User: The target is a DUF503 domain-containing protein from Thermotogota.

Target sequence: MNKPVCCKYEVTLRVDGLFSLKSKRSLVGRLKTVLGTRWKVCVCESHRQDDLKYIGLTIAYLASTRNQAEDILHRLGVALEEESNGIIESSELSTC

Starting minibinder: SVRAALLRQLAEEAKTLSAEELLRLMDVKYAEAMEIKERASGEEAEEEVEFYAEQDNVLIKEVREARRRAAASGGSSGRFRIRR

A model of the two together, with the target as the first chain:
Amino acid sequence: MNKPVCCKYEVTLRVDGLFSLKSKRSLVGRLKTVLGTRWKVCVCESHRQDDLKYIGLTIAYLASTRNQAEDILHRLGVALEEESNGIIESSELSTC
Amino acid sequence: SVRAALLRQLAEEAKTLSAEELLRLMDVKYAEAMEIKERASGEEAEEEVEFYAEQDNVLIKEVREARRRAAASGGSSGRFRIRR
């Protein structure tokens, strides 16, 4: 009875050096492209849209097992920090 | 150069700070850079903001190191939360 795990990963990235909405839109667009193409996850900007110091994302994905869900979570975290040159301030994984 | 020496001094001082203290320091420096960008223009203002970016890169690295040390010691610093 291996059921797929439906995962919702909410993350708040701290990013610095953004002084305009244009620069933030560009970074968010790049993050969404990388996540959607290389990671095959669904992503949207879900919070902190008007805050130049933070990017709030919600990411959805499926995993075969809980162990795989957590492995994907950790790998996504590393990728987000590397691609944004930022720091995960907070995150939350919800499963169903 | 003077900026290089300041960056090295910042890195040394940052190693003594917790991740939380570093994040607060990053907020202070961002606010200072934002003031420069709002009140000034031209090459000198852009150079000051670029120096801020160099300082910020130093601090980001030190936050990651501080979190790594806390995780190695078994601390429950809340980078992740799992809810079921």
């Amino acid at each position: 009875m291996n059921k797929p795990v439906c995962c919702k990963y909410e993350v708040t990235l701290r990013v610095d050096g953004l002084f305009s909405l244009k620069s933030k839109r560009s970074l968010v667009g790049r993050l969404k492209t990388v996540l959607g193409t290389r990671w095959k996850v669904c992503v949207c900007e879900s919070h902190r849209q008007d805050d130049l110091k933070y990017i709030g994302l919600t990411i959805a994905y499926l995993a075969s097992t809980r162990n795989q869900a957590e492995d994907i979570l950790h790998r996504l975290g590393v990728a987000l920090e590397e691609e944004s040159n930022g720091i995960i301030e907070s995150s939350e994984l919800s499963t169903c | 150069s003077v900026r290089a020496a300041l960056l090295r001094q910042l890195a040394e001082e940052a190693k003594t700070l917790s991740a939380e203290e570093l994040l607060r320091l990053m907020d202070v420096k961002y606010a200072e850079a934002m003031e420069i960008k709002e009140r000034a223009s031209g090459e000198e203002a852009e150079e000051e903001v670029e120096f801020y970016a160099e300082q910020d890169n130093v601090l980001i690295k030190e936050v990651r190191e501080a979190r790594r040390r806390a995780a190695a010691s078994g601390g429950s610093s809340g980078r992740f939360r799992i809810r079921r």

Advisor: All structures and changes in binding described here are predicted, not measured.

User: The first candidate is R84->Q. Binder R84 only grazes target T95. What happens?

Advisor: It is an equivalent predicted binder, so the starting design remains the baseline. Q84 rests against target R66, with no evident benefit.

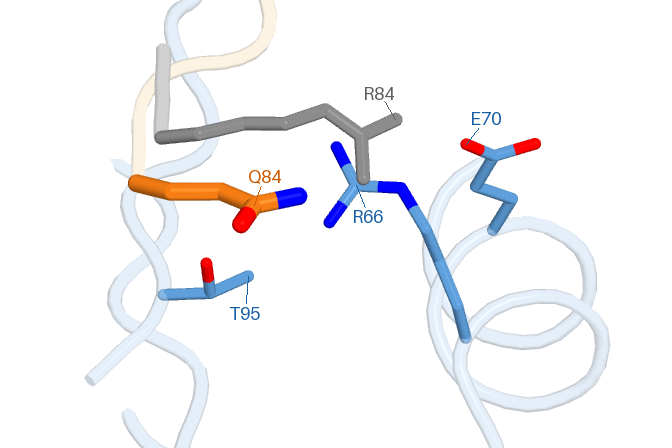
R84->Q near target R66, E70 and T95, with the old side chain gray, the new one orange and target residues blue. These views use one predicted model apiece and draw its polar contacts as dashes; the text counts only contacts that most of the models share.

User: What about M26->Q with Y30->L, in helix 2? M26 touches target R14 and I87, while Y30 contacts target F19 and K53 and hydrogen-bonds to the L18 backbone.

Advisor: This is a far poorer predicted binder, and the baseline stays. It has no reliable pose, so its contacts are unknown, and neither mutation can be blamed alone.

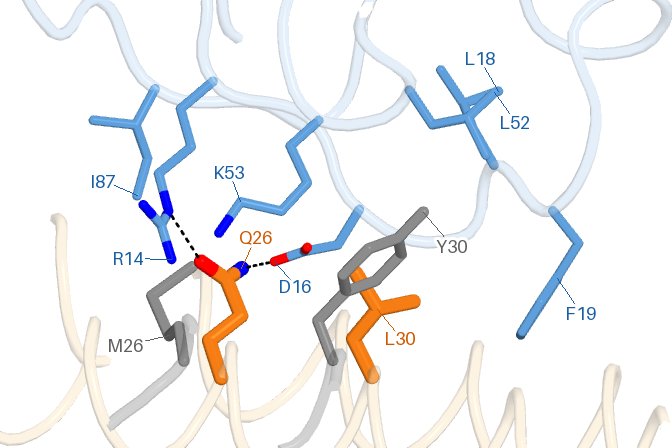
Y30->L and M26->Q near target R14, L18, F19, K53 and I87.

User: Helix 3 takes D56->Q, I60->L and R64->Y. D56 lies against the like-charged target D16, I60 touches target I87, and R64 salt-bridges target E81 and hydrogen-bonds to the E81 and G86 backbones.

Advisor: Predicted binding hardly changes, and none is kept. Q56 skims target D16 and G17, L60 meets target N85 and I87, and Y64 lies on target E81, keeping the G86 bond. Relieved repulsion may offset the lost salt bridge.

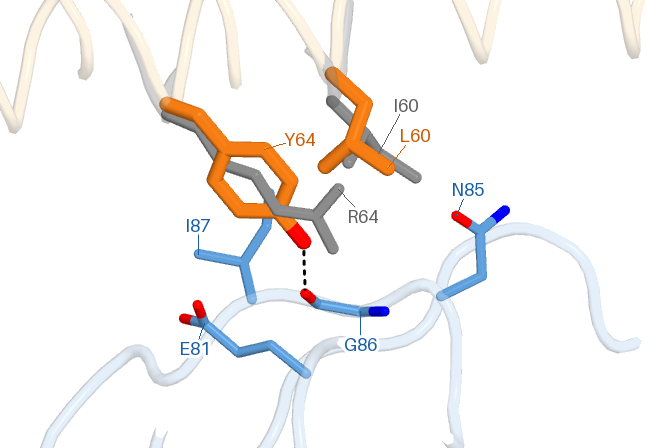
R64->Y and I60->L beside target E81, N85, G86 and I87.

User: And Y30->Q alone, replacing the ring that touches target F19 and K53 and bonds to L18?

Advisor: That gives a better predicted binder, which becomes the baseline. Q30 contacts target D16 and hydrogen-bonds to the G17 backbone, though binder Y52 leaves target F19. A flexible amide probably suits this loop's exposed backbone.

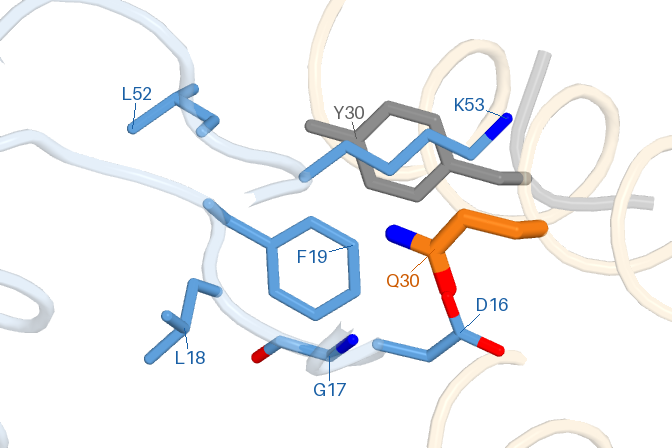
Y30->Q beside target D16, G17, L18 and F19.

User: How does R64->W fare? Here R64 hydrogen-bonds to the backbones of target E81 and G86.

Advisor: The candidate is a much poorer predicted binder and is dropped. Tryptophan may disturb those bonds in this setting, but there is no dependable pose to show it.

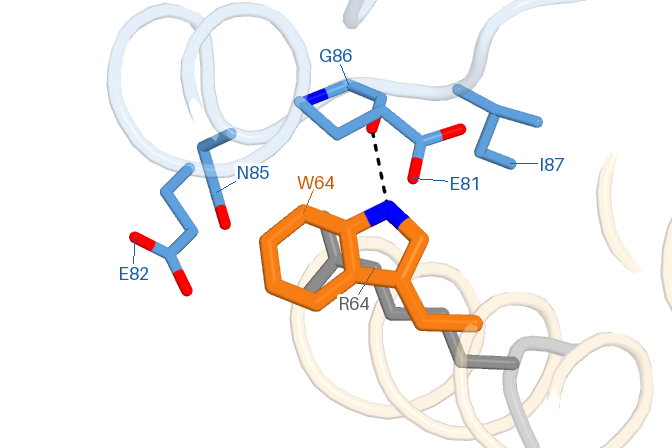
R64->W near target E81, E82, N85 and G86.

User: Next come D56->I and F80->Q. D56 sits against target D16, and F80, in the binder's strand, touches target Y9, L73 and S91.

Advisor: Together they make a better predicted binder, and both carry forward. I56 rests on target D16, while Q80 only brushes target L73 and S91. Binder M26 shifts from target R14 to D16, which binder Q30 leaves, and binder L23 gains a backbone bond to R14. Removing an acid beside D16 plausibly helps, though neither mutation is tested alone.

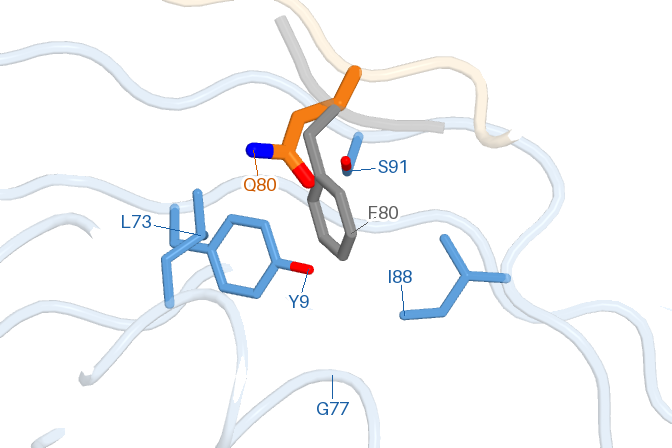
F80->Q near target Y9, L73 and S91.

User: What does D27->V do? D27 forms salt bridges with target R14 and K53, but is also near the acidic target D16.

Advisor: It yields a far poorer predicted binder, so D27 stays. No trustworthy pose emerges, but the salt bridges likely outweigh the repulsion.

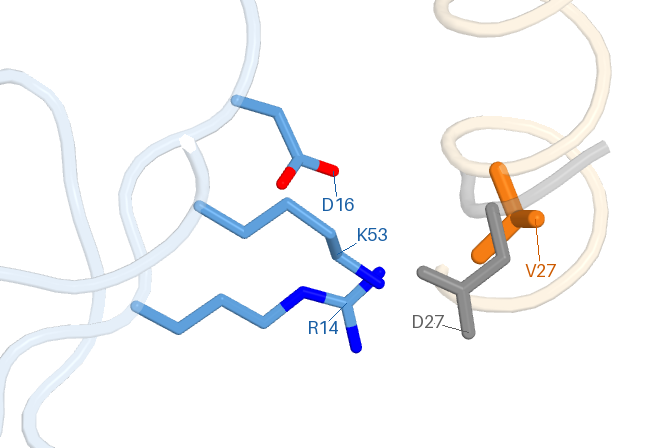
D27->V among target R14, D16 and K53.

User: Consider R64->E, R67->M and R83->D. R64 bonds to the target's E81 and G86 backbones, and R67 to target E81 and the I88 backbone. R83 salt-bridges target E92 and pairs its backbone with target L93 and T95.

Advisor: The result is a much poorer predicted binder, and the baseline holds. The binder shifts: E64 meets target K8, M67 lies on target C6, C7, K8, S94 and C96, and D83 skims target E89 to S91. Binder R79 and R81 lose their backbone pairing with the target strand. Trading positive charge for negative probably clashes with this acidic surface.

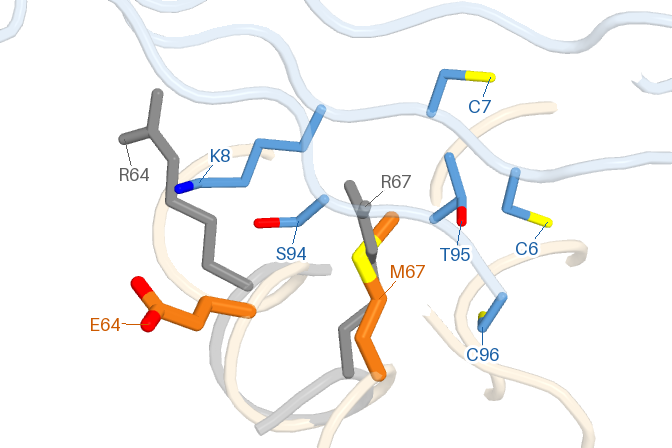
R67->M and R64->E near target C6, C7, K8, S94 and C96, with the old binder laid onto the new pose.

User: What of I60->V? In this baseline, I60 only just reaches target N85.

Advisor: It is a better predicted binder and the new baseline. V60 settles against target N85, perhaps because a shorter side chain lets the helix fit more snugly.

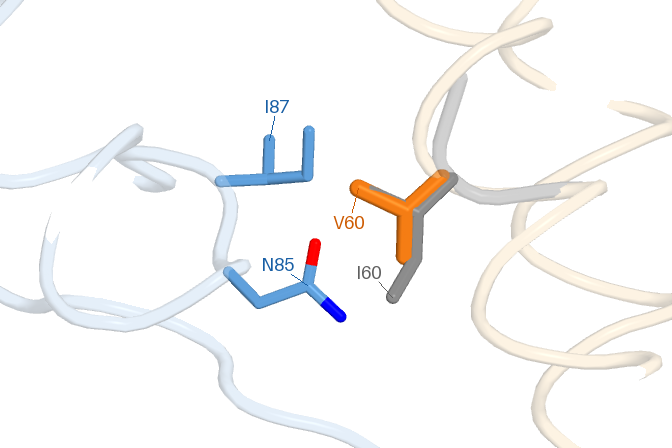
I60->V beside target N85 and I87.

User: And Q30->I? Q30 now hydrogen-bonds to the target's G17 and L18 backbones and touches F19.

Advisor: Isoleucine makes a far poorer predicted binder, and Q30 remains. The pose is uncertain, but a hydrocarbon side chain cannot supply those hydrogen bonds, which likely matters.

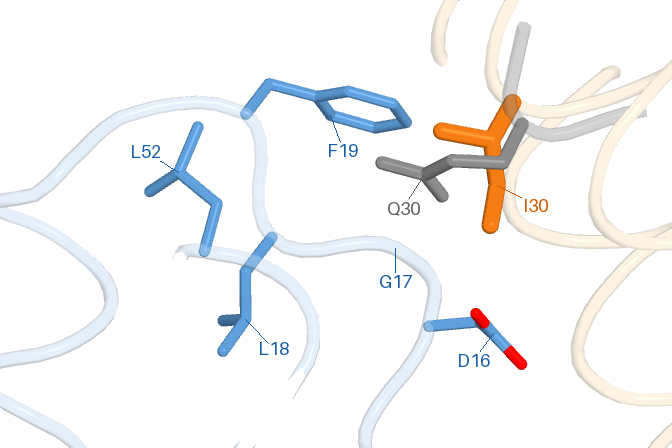
Q30->I near target G17, L18 and F19.

User: Suppose L23->D comes with R81->M. L23 touches target R14 and bonds to it through its own backbone, while R81 pairs backbones with target S91 and L93.

Advisor: That candidate is a much poorer predicted binder and is set aside. D23 keeps its contacts and adds a salt bridge to target R14, but M81 pairs only with target L93. Weaker strand pairing or a more negative binder could be responsible; the effects are not separated.

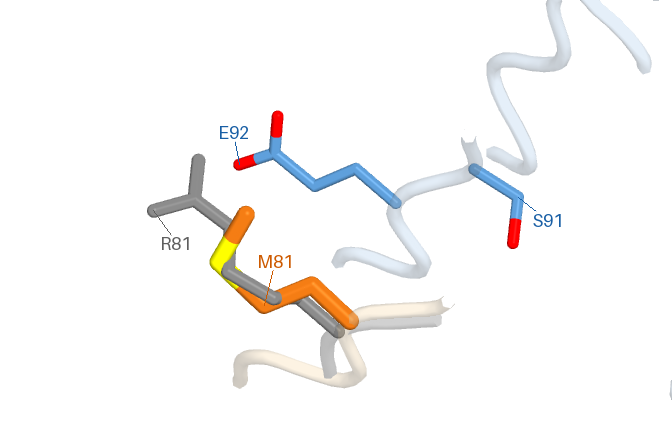
R81->M beside target S91 and E92.

User: How about R64->W, R79->K and R84->Q together? R64 contacts target E81 and bonds to the E81 and G86 backbones, R79 grazes target E89 to S91, and R84 is near the like-charged target R66.

Advisor: This is a better predicted binder, and all three enter the baseline. W64 spreads over target E81, E82 and N85 and bonds to the G86 backbone. K79 touches target S90 and pairs backbones with S91, Q84 rests on target R66, and binder M26 regains target I87. Broader packing, firmer pairing and less repulsion may all contribute. On earlier baselines, R64->W alone is very harmful and R84->Q neutral, so context appears to matter.

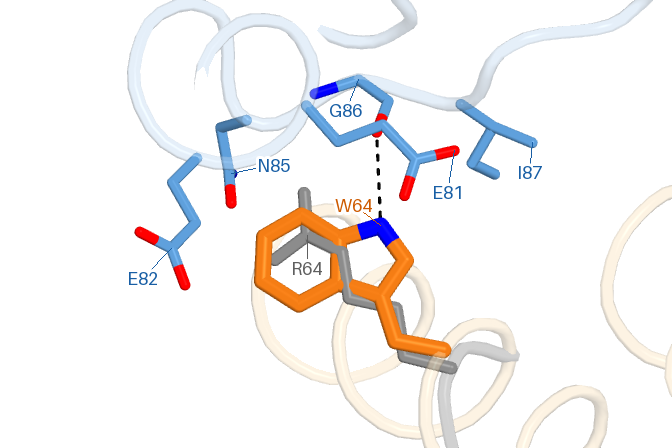
R64->W beside target E81, E82, N85 and G86.

User: What follows from Q30->F, replacing the amide that bonds to target G17 and L18 and touches F19?

Advisor: A far poorer predicted binder results, with no reliable pose, and it is not kept. The starting tyrosine has a similar ring but can hydrogen-bond, so the missing polar group is the likelier problem.

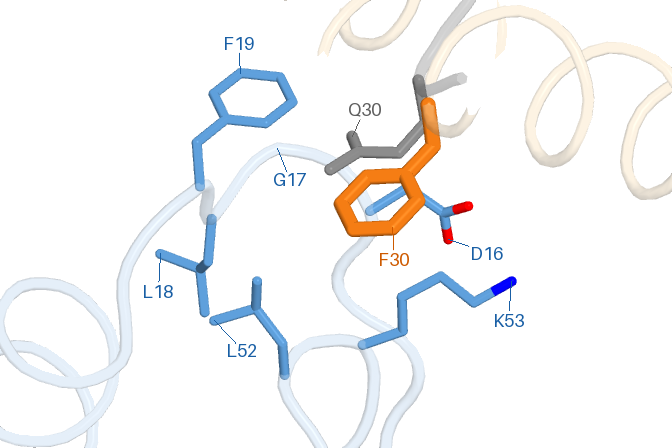
Q30->F near target G17, L18 and F19.

User: Take M34->L, R67->L and Q80->S. M34 touches target F19 and L52, R67 bonds to the target's I88 backbone, and Q80 brushes target S91.

Advisor: They give a poorer predicted binder, leaving the baseline in place. L34 and S80 keep similar contacts, but L67 merely skims target I87, and binder M26 loses that residue. The lost hydrogen bond to I88 is a plausible cause, though not isolated.

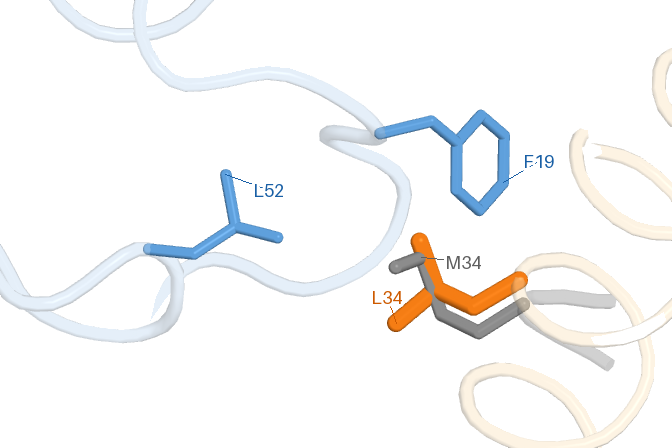
M34->L beside target F19 and L52.

User: And V63->L with K79->E? V63 sits on target I87, while K79 touches target S90 and pairs with S91.

Advisor: Neither is kept, as the candidate is a poorer predicted binder. Both new residues preserve those contacts, while target I87 gains binder R67 and loses binder M26. The contacts offer no clear explanation, though an added acid may suit this acidic strand badly.

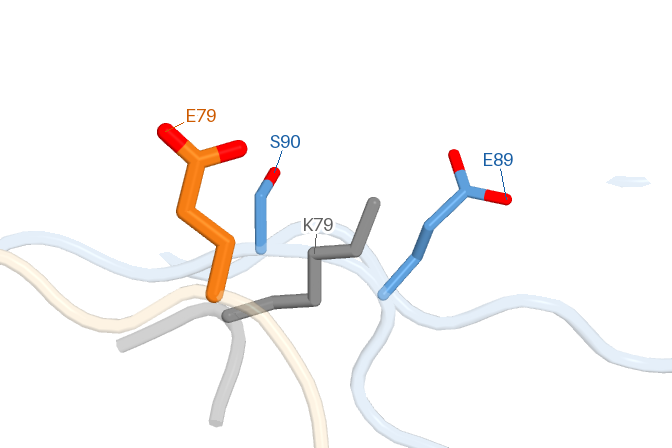
K79->E near target E89 and S90.

User: What about A40->F and E54->Q? Neither original residue has a lasting target contact.

Advisor: It is a comparable predicted binder, so the baseline stands. The new side chains also fail to engage the target, which probably explains it.

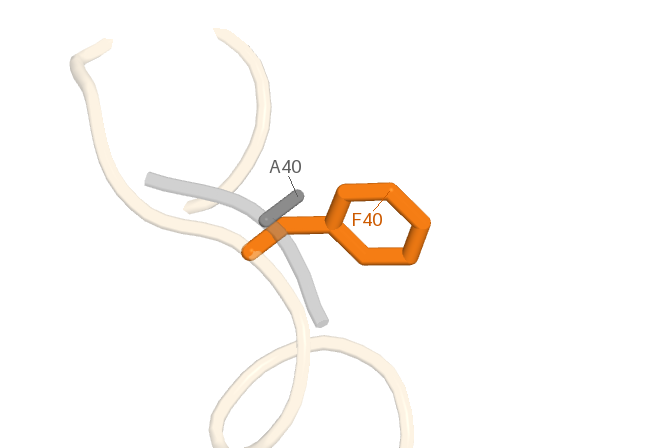
A40->F, with no target residue close enough to draw.

User: How do A33->G and Q55->M compare? A33 touches target F19, and Q55 makes no consistent contact.

Advisor: The candidate is neither a better nor a poorer predicted binder, and is not adopted. G33 barely reaches target F19 and M55 stays uninvolved, suggesting the alanine contributes little.

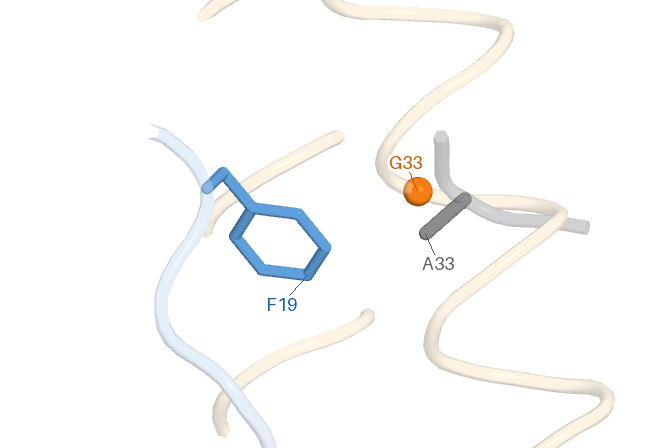
A33->G beside target F19.

User: And Q9->E, in helix 1, where Q9 has no stable contact with the target?

Advisor: This is a similar predicted binder, and the baseline is unchanged. E9 also stays out of the interface, where a charge seems tolerated.

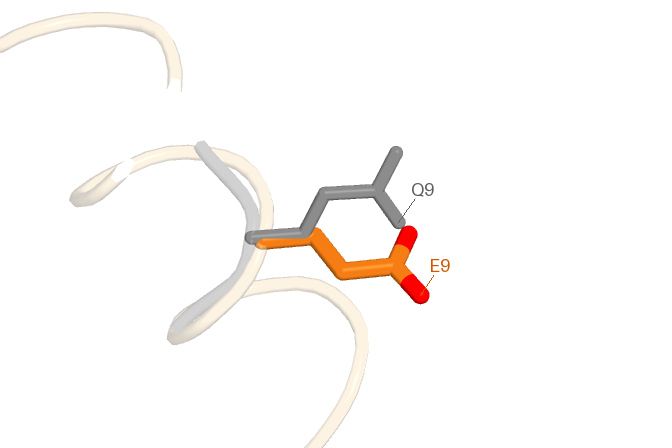
Q9->E, with no target residue within drawing distance.

User: Which design is best overall, and what does this target want?

Advisor: The best carries Y30->Q, D56->I, I60->V, R64->W, R79->K, F80->Q and R84->Q, and is a far better predicted binder than the start, with a confidently modelled interface.

Final sequence: SVRAALLRQLAEEAKTLSAEELLRLMDVKQAEAMEIKERASGEEAEEEVEFYAEQINVLVKEVWEARRRAAASGGSSGKQRIRQ

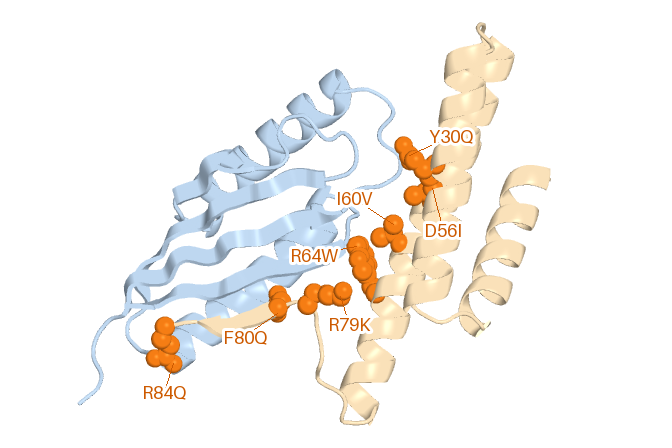
The final complex, with the target pale blue, the binder pale orange and side chains that differ from the start as orange spheres.

In binder helix 2, the predictions favor an acid at 27 for target R14 and K53, and a hydrogen-bonding side chain at 30, ideally glutamine, for the target's G17 and L18 backbones. Binder M34, K37, V49 and A53 surround target F19.

In helix 3, they favor nonpolar I56 against target D16, compact V60 and V63 over target I87, and R67 reaching the target's I88 backbone. W64 is favored only as tested alongside K79 and Q84. Binder K79, R81 and R83 extend the target's sheet by backbone pairing with S91, L93 and T95, and their positive charge appears to suit that edge.

The predictions argue against purely hydrophobic side chains at binder positions 27 and 30 and, judging from combined mutations, against stripping positive charge from 67, 79, 81 and 83.